# A nanobody against a DUF1670 protein

The target is a DUF1670 domain-containing protein from Bacillota, or possibly one domain of it. Its site combines helices and loops, with hydrophobic side chains among charged ones.

Target sequence: MNQVFRKHGAPGLYHDIGPSISHKAWIVSIYLEYKTYSEIARTTRHSTTSIKRYIMDFARVVLCIQKGLSLTETAHIAGISERLAREYAGLYLRYNTPEHAERLQDLITKASRNVAGQEQKGGLAVS

Starting nanobody: QVQLQESGGGLVQAGGSLRLSCAASGRGFRLEIVGWFRQAPGKEREFVATIDDGGNPFYYTDSVKGRFTISRDNAKNTVYLQMNSLKPDDTAVYYCAALVSRRGAGGGSTLAAYWGQGTQVTVSS

Structure prediction before any mutation:
């Protein structure tokens, strides 16, 4: 029994992410909901550096999928597990809607540029 | 090639249930990730739920959590959406979409997105 959901009426991170999702996929989903790196860091208690890395790995997965690569090839190129690549592919399908198109395009564009220092400018080059 | 066909839509009273099916047909393919989406009149298409090739993990949009269940039968290449406690706000055309892997001409795998034609669900009060 999930203790957080049993009698709790307040919205919570467990309720929003559903069962059996990795913390990395959870962080990426918050970004796709138009949260800032600062908001994500506060909510998840992860460093901005880690958050940027997860979002960039997700963007690489999306690029590989758009090129038609298999999930196995995608995982290898992105340097992540097949399980995480599958979770990220699920997020890509989930957020491939008109509502989220701008954020998806922004991260794809940023990943395609491959800027030095892994986005030392805080991850969102355009503000 | 690969085709996705939704079925099981129809007219149902509020509080009722429907089960949608998304059947994939074709040769030399595997469904990697399947999702359900819906588009209500005058609205943009929105996400409903996804499922991977092992039946886990899955995501549900908040408005359907606890009421809708996504599942799959890999032997039939079919994905289901069980919709319980239906509300008038659930009225929409429901689409399935999938990331599908296929073996390419050169022996490598390719991944592509496919969409079904949609099935109408109408929930009356």
């Amino acid at each position: 029994m999930n203790q957080v959901f049993r009698k709790h009426g307040a919205p919570g991170l467990y309720h929003d992410i559903g069962p059996s999702i990795s913390h990395k996929a959870w962080i990426v989903s918050i970004y796709l909901e138009y949260k800032t790196y600062s908001e994500i860091a506060r909510t998840t208690r992860h460093s901005t550096t880690s958050i940027k890395r997860y979002i960039m790995d997700f963007a690489r997965v999306v690029l590989c999928i758009q090129k038609g690569l298999s999930l196995t090839e995608t995982a290898h190129i992105a340097g992540i597990s097949e399980r995480l690549a599958r979770e990220y592919a699920g997020l890509y399908l989930r957020y491939n809607t008109p509502e989220h198109a701008e954020r998806l395009q922004d991260l794809i564009t940023k990943a395609s540029r491959n800027v030095a220092g892994q986005e030392q400018k805080g991850g969102l080059a355009v503000s | 090639q690969v085709q996705l066909q939704e079925s099981g839509g129809g007219l149902v009273q509020a509080g009722g249930s429907l089960r949608l099916s998304c059947a994939a047909s074709g040769r030399g393919f595997r469904l990697e990730i399947v999702g359900w989406f819906r588009q209500a009149p005058g609205k943009e298409r929105e996400f409903v739920a996804t499922i991977d090739d092992g039946g886990n993990p899955f995501y549900y949009t908040d408005s359907v959590k606890g009421r809708f269940t996504i599942s799959r039968d890999n032997a039939k290449n079919t994905v289901y959406l069980q919709m319980n406690s239906l509300k008038p706000d659930d009225t929409a055309v429901y689409y399935c979409a999938a990331l599908v892997s296929r073996r390419g001409a050169g022996g490598g795998s390719t991944l592509a997105a496919y969409w079904g034609q949609g099935t109408q669900v109408t929930v009356s009060s």

Every structure and outcome here is computed, and none comes from an assay. Numbering is sequential along each chain, not by an antibody scheme, and residues are the binder's unless marked as the target's. The working design is the best so far, beginning with the starting nanobody; only improvements carry forward.

## Trial 1

With alanine in place of Val34 and valine in place of Thr110, which way does binding move?

Prediction: Neither way, appreciably. CDR1 position 34 still grazes target Leu93. In CDR3, valine rests more closely against target Gly68 than threonine does, without evident benefit.

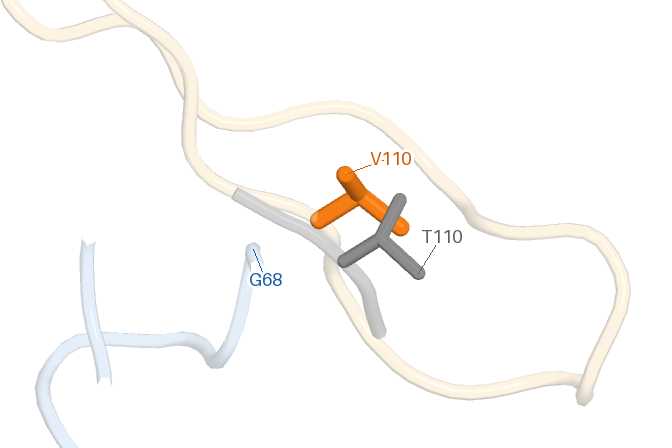
Valine in place of Thr110 near target Gly68, with the old side chain gray, the new orange and the target blue. Dashes in these pictures mark polar contacts in a single prediction; a bond that most other predictions lack is treated as absent in the text.

## Trial 2

Does tyrosine in place of Asp53 push affinity up or down?

Prediction: Down. This CDR2 aspartate forms a salt bridge with target Arg86, whereas uncharged tyrosine finds no lasting partner. Glu32 loses its bridge to that arginine too, so lost charge pairing is the likely cost.

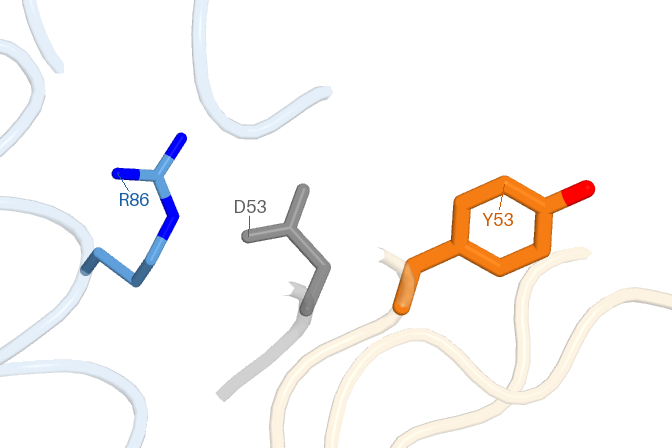
Tyrosine in place of Asp53, with target Arg86.

## Trial 3

Could valine in place of Leu111 boost binding?

Prediction: No, it likely reduces binding. In CDR3, Leu111 lies against target Ile65 and Leu71 and shares a backbone hydrogen bond with target Gly68. Valine keeps only the isoleucine contact and the binder shifts, suggesting that leucine's reach matters.

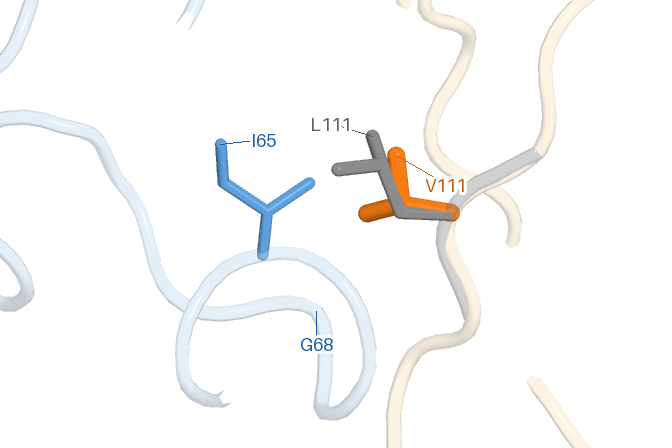
Valine in place of Leu111 near target Ile65 and Gly68, the old binder overlaid on the new pose.

## Trial 4

Is isoleucine in place of Val34, with tyrosine in place of Leu111, a downgrade?

Prediction: Yes, a large one. The variant cannot be placed reliably, so contacts offer no explanation. Tyrosine may be too bulky, but neither mutation is tested alone.

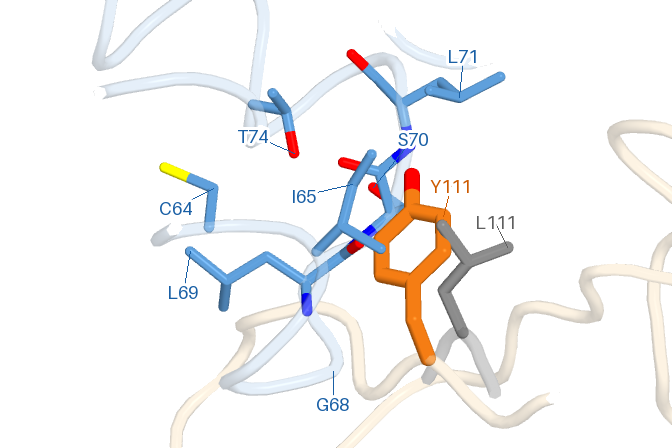
Tyrosine in place of Leu111, overlaid on the earlier pose near target Ile65, Gly68 and Leu71.

## Trial 5

What happens to binding with leucine in place of Phe58?

Prediction: It likely goes up. The CDR2 phenylalanine has no stable contact, while leucine brushes target Pro19, Ser20, Ile21, Arg86 and Gly90. The binder shifts, Ile33 reaches target Leu71, and Tyr59 hydrogen-bonds to the backbone of target Glu87. The smaller side chain may allow a better fit, outweighing the loss of Glu32's salt bridge. Leu58 joins the working design.

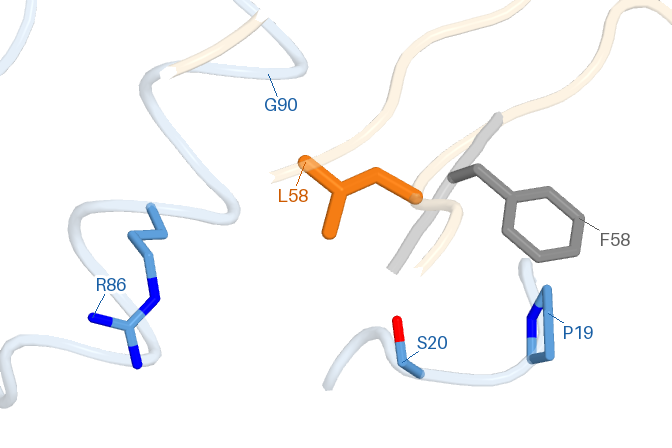
Leucine in place of Phe58, with target Pro19, Ser20, Arg86 and Gly90.

## Trial 6

Does phenylalanine in place of Val34, with isoleucine in place of Tyr59, improve, impair or maintain binding?

Prediction: It likely impairs binding greatly. In CDR2, Tyr59 spans target Ile21, Gly90, Leu91 and Arg94; isoleucine retains only the leucine contact and loses the hydrogen bond. Phe34 merely grazes the target, though its bulk could contribute to the shifted pose.

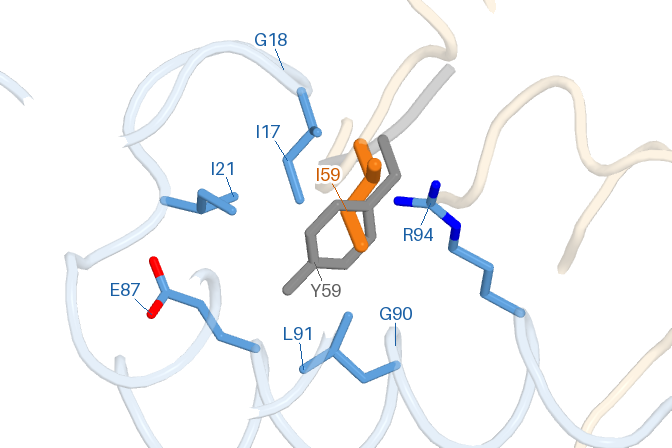
Isoleucine in place of Tyr59, with target Ile21, Glu87, Gly90, Leu91 and Arg94.

## Trial 7

Which way does binding move with aspartate in place of Glu32?

Prediction: Downward. The shorter CDR1 side chain keeps its charge but loses a faint contact with target Leu71. So small a change hardly explains the decline.

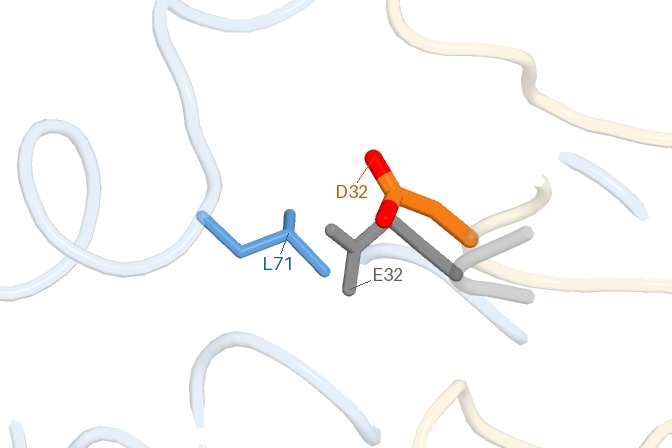
Aspartate in place of Glu32, with target Leu71.

## Trial 8

Do phenylalanine in place of Ile33 and asparagine in place of Val34 push affinity up or down?

Prediction: Far down. CDR1's Ile33 meets target Leu71, Arg86 and Ala89; phenylalanine meets target Arg86 and Gly90. The pose shifts, restoring Glu32's salt bridge but breaking Tyr59's hydrogen bond. The ring may fit poorly, or polar Asn34 may unsettle the fold.

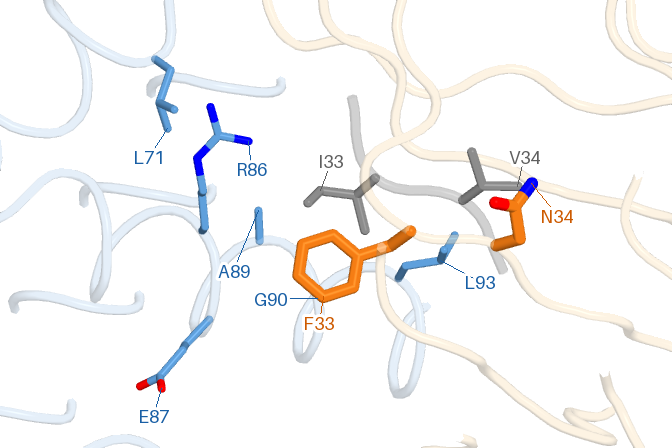
Phenylalanine and asparagine in place of Ile33 and Val34, with target Leu71, Arg86, Gly90 and Leu93.

## Trial 9

Could histidine in place of Thr50, with glutamine in place of Asp53, boost binding?

Prediction: No, it likely reduces binding sharply. In CDR2, histidine leans on target Arg94, where threonine skims target Gly90 and Leu93. Neutral glutamine cannot keep the salt bridge to target Arg86. The binder shifts and Tyr59 loses its hydrogen bond and some packing; either mutation could be responsible.

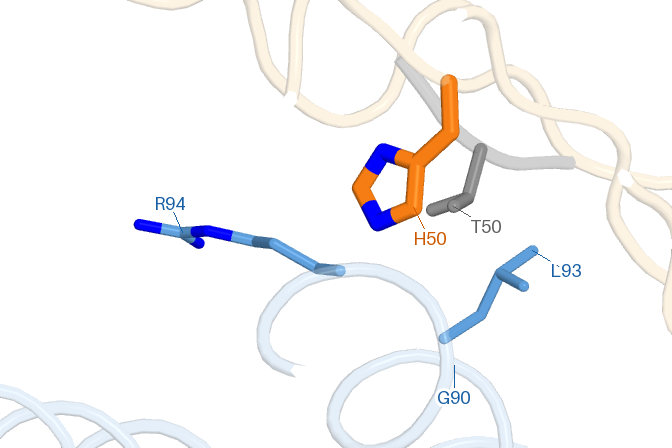
Histidine in place of Thr50, with target Gly90, Leu93 and Arg94.

## Trial 10

Is aspartate in place of Glu32, with leucine in place of Ala113, a downgrade?

Prediction: No, an upgrade. Asp32 now rests on target Leu71, and CDR3's Leu113 lightly reaches target Leu93 and Asn96, where alanine has no lasting contact. Framework Glu44 also no longer sits near the like charge of target Glu99. Since Asp32 alone fares worse, leucine appears to make the difference, perhaps by extending hydrophobic contact. Both mutations enter the working design.

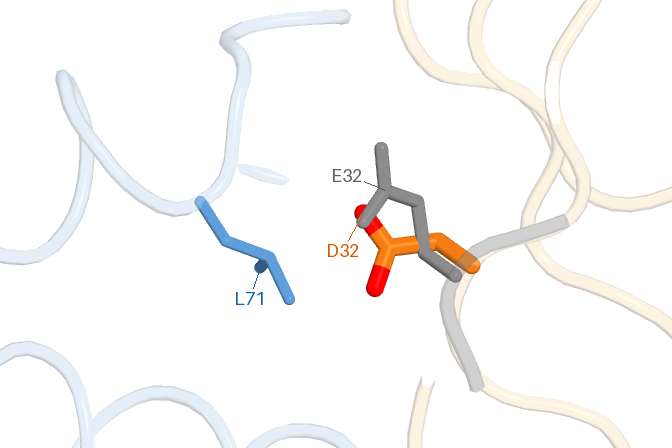
Aspartate in place of Glu32, with target Leu71.

## Trial 11

What happens to binding with methionine in place of Asp32 and arginine in place of Tyr59?

Prediction: It likely goes down. Methionine only skims target Leu71 and Arg86. Arginine gives up most of tyrosine's contacts and brings a positive charge beside target Arg94, which plausibly repels it.

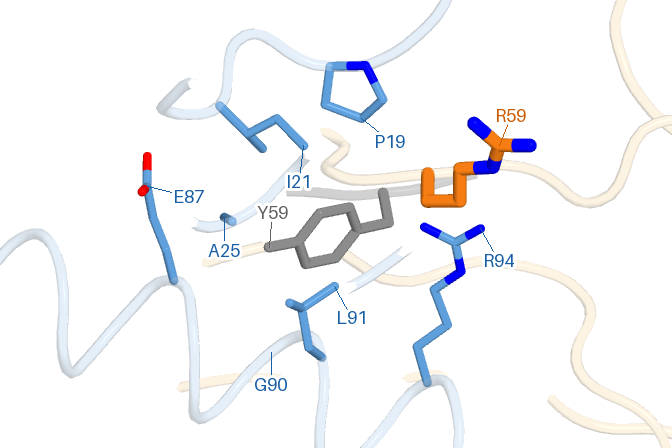
Arginine in place of Tyr59, with target Ile21, Glu87, Leu91 and Arg94.

## Trial 12

Does isoleucine in place of Ser109, with valine in place of Thr110, improve, impair or maintain binding?

Prediction: It likely maintains binding. Both CDR3 positions stay in glancing contact around target Gly68, so the added hydrophobic surface probably finds little to cover.

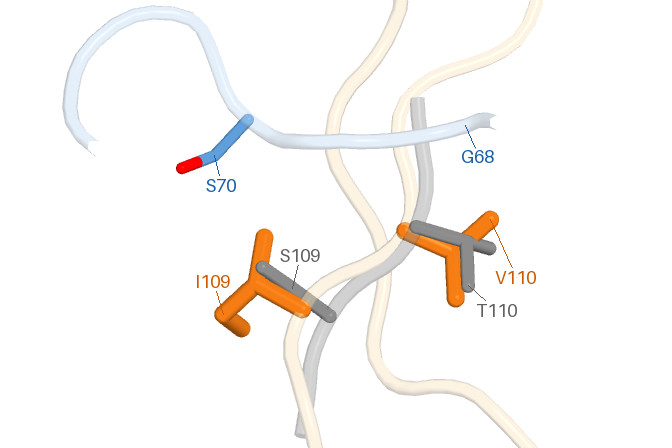
Isoleucine and valine in place of Ser109 and Thr110, with target Gly68 and Ser70.

## Trial 13

With threonine in place of Ile33 and glutamine in place of Leu58, which way does binding move?

Prediction: Downward. Threonine keeps contact with target Leu93 but lets go of target Leu71 and Arg86. Glutamine, like leucine, touches the target only lightly. Both add polarity where hydrocarbon may fit better.

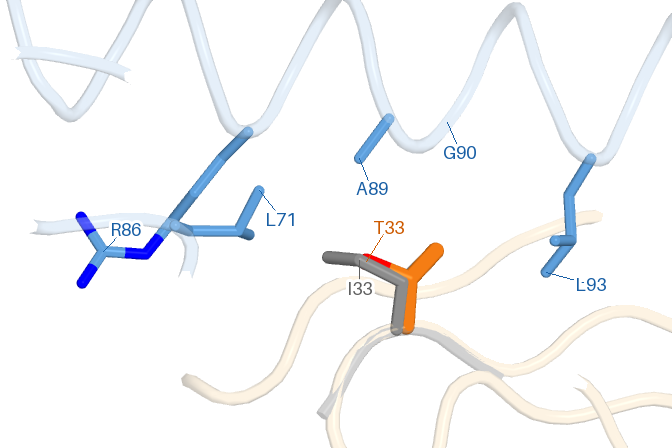
Threonine in place of Ile33, with target Leu71, Arg86 and Leu93.

## Trial 14

Do aspartate in place of Gly35 and valine in place of Pro57 push affinity up or down?

Prediction: Steeply down. In CDR1, aspartate presses on target Leu93, which glycine only grazes, and hydrogen-bonds to the backbone of target Arg94. In CDR2, valine loses proline's packing against target Pro19. Burying a charge or loosening the loop may outweigh the new contacts.

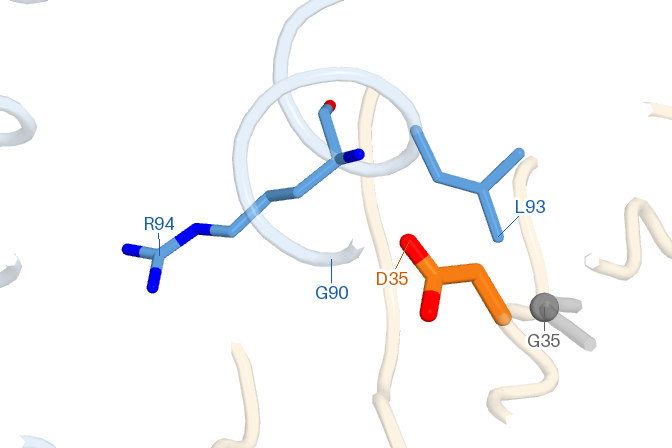
Aspartate in place of Gly35, with target Gly90, Leu93 and Arg94.

## Trial 15

Could alanine in place of Val34, with threonine in place of Gly108, boost binding?

Prediction: No, binding likely stays level. Position 34 still brushes target Leu93, and CDR3 position 108 still lacks a steady partner. Contacts gained and lost elsewhere may cancel.

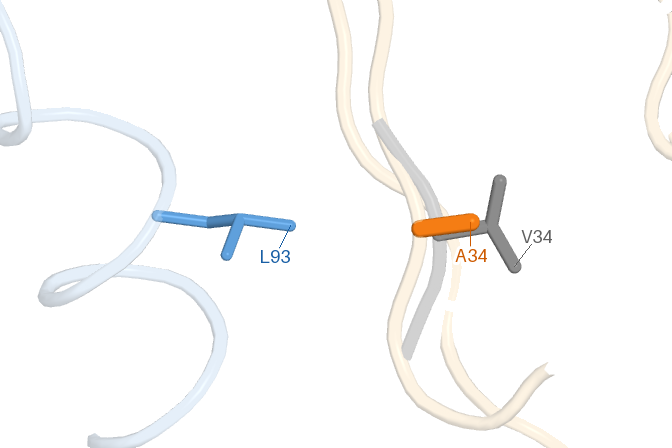
Alanine in place of Val34, with target Leu93.

## Trial 16

Is proline in place of Ala105 a downgrade?

Prediction: No, essentially a lateral move. Neither residue engages the target, and CDR3 seems to tolerate proline's rigidity here.

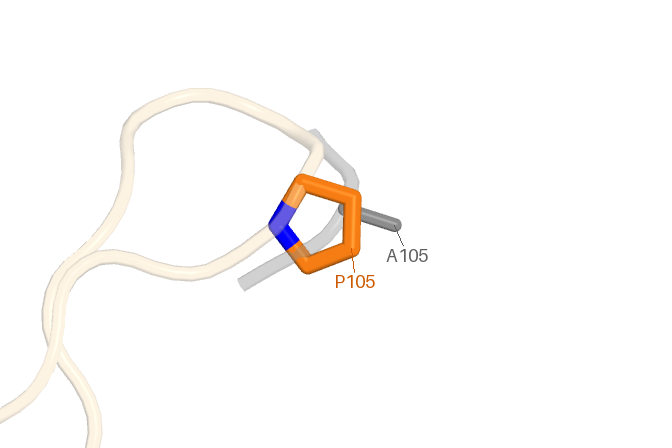
Proline in place of Ala105, with no target residue near enough to draw.

## Trial 17

What happens to binding with tryptophan in place of Asp32 and phenylalanine in place of Tyr59?

Prediction: It likely falls a long way. Tryptophan loses the contact with target Leu71. Phenylalanine preserves the ring's packing but, lacking a hydroxyl, drops the hydrogen bond to target Glu87. Leu111's backbone hydrogen bond also disappears, so the hydroxyl alone cannot be blamed.

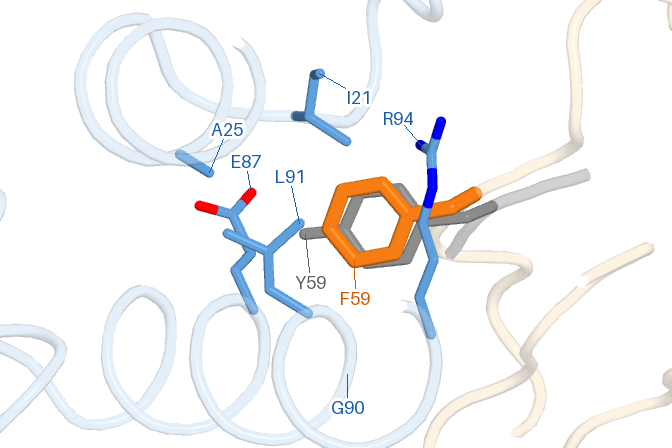
Phenylalanine in place of Tyr59, with target Ile21, Glu87, Gly90, Leu91 and Arg94.

## What does this target want?

The best design carries aspartate in place of Glu32, leucine in place of Phe58 and leucine in place of Ala113. It is predicted to bind far better than the start, with a confidently modelled interface.

Final sequence: QVQLQESGGGLVQAGGSLRLSCAASGRGFRLDIVGWFRQAPGKEREFVATIDDGGNPLYYTDSVKGRFTISRDNAKNTVYLQMNSLKPDDTAVYYCAALVSRRGAGGGSTLALYWGQGTQVTVSS

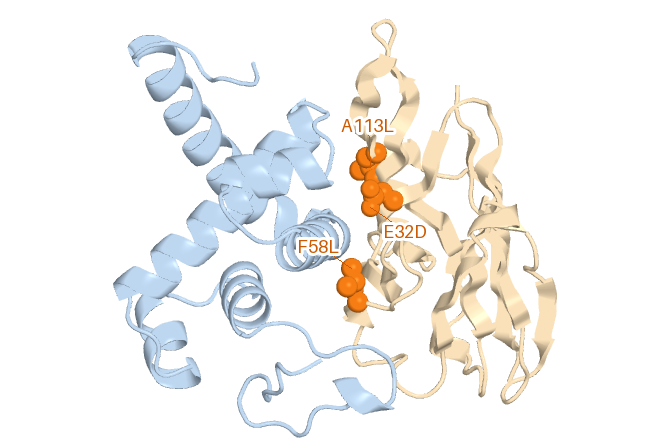
The final complex, with the target pale blue, the binder pale orange and the mutated side chains as orange spheres.

The predictions favor medium-sized aliphatic side chains against target Ile65, Leu71 and Leu93, supplied by Ile33, Leu99 and Leu111, the last also bonding to the backbone of target Gly68. Framework Phe37 and Phe47, never varied, add packing on target Leu93 and Arg94. The favored polar contacts are Asp53's salt bridge to target Arg86 and the hydrogen bond from Tyr59, whose ring packs broadly, to the backbone of target Glu87. Leucine is favored at 58 and, alongside Asp32, at 113, despite light contacts.

The predictions argue against shortening Leu111 or removing Asp53's charge. Paired mutations also warn, less certainly, against large aromatics at 32, 33, 34 or 111, polarity at 33, charge at 35, and replacing Tyr59.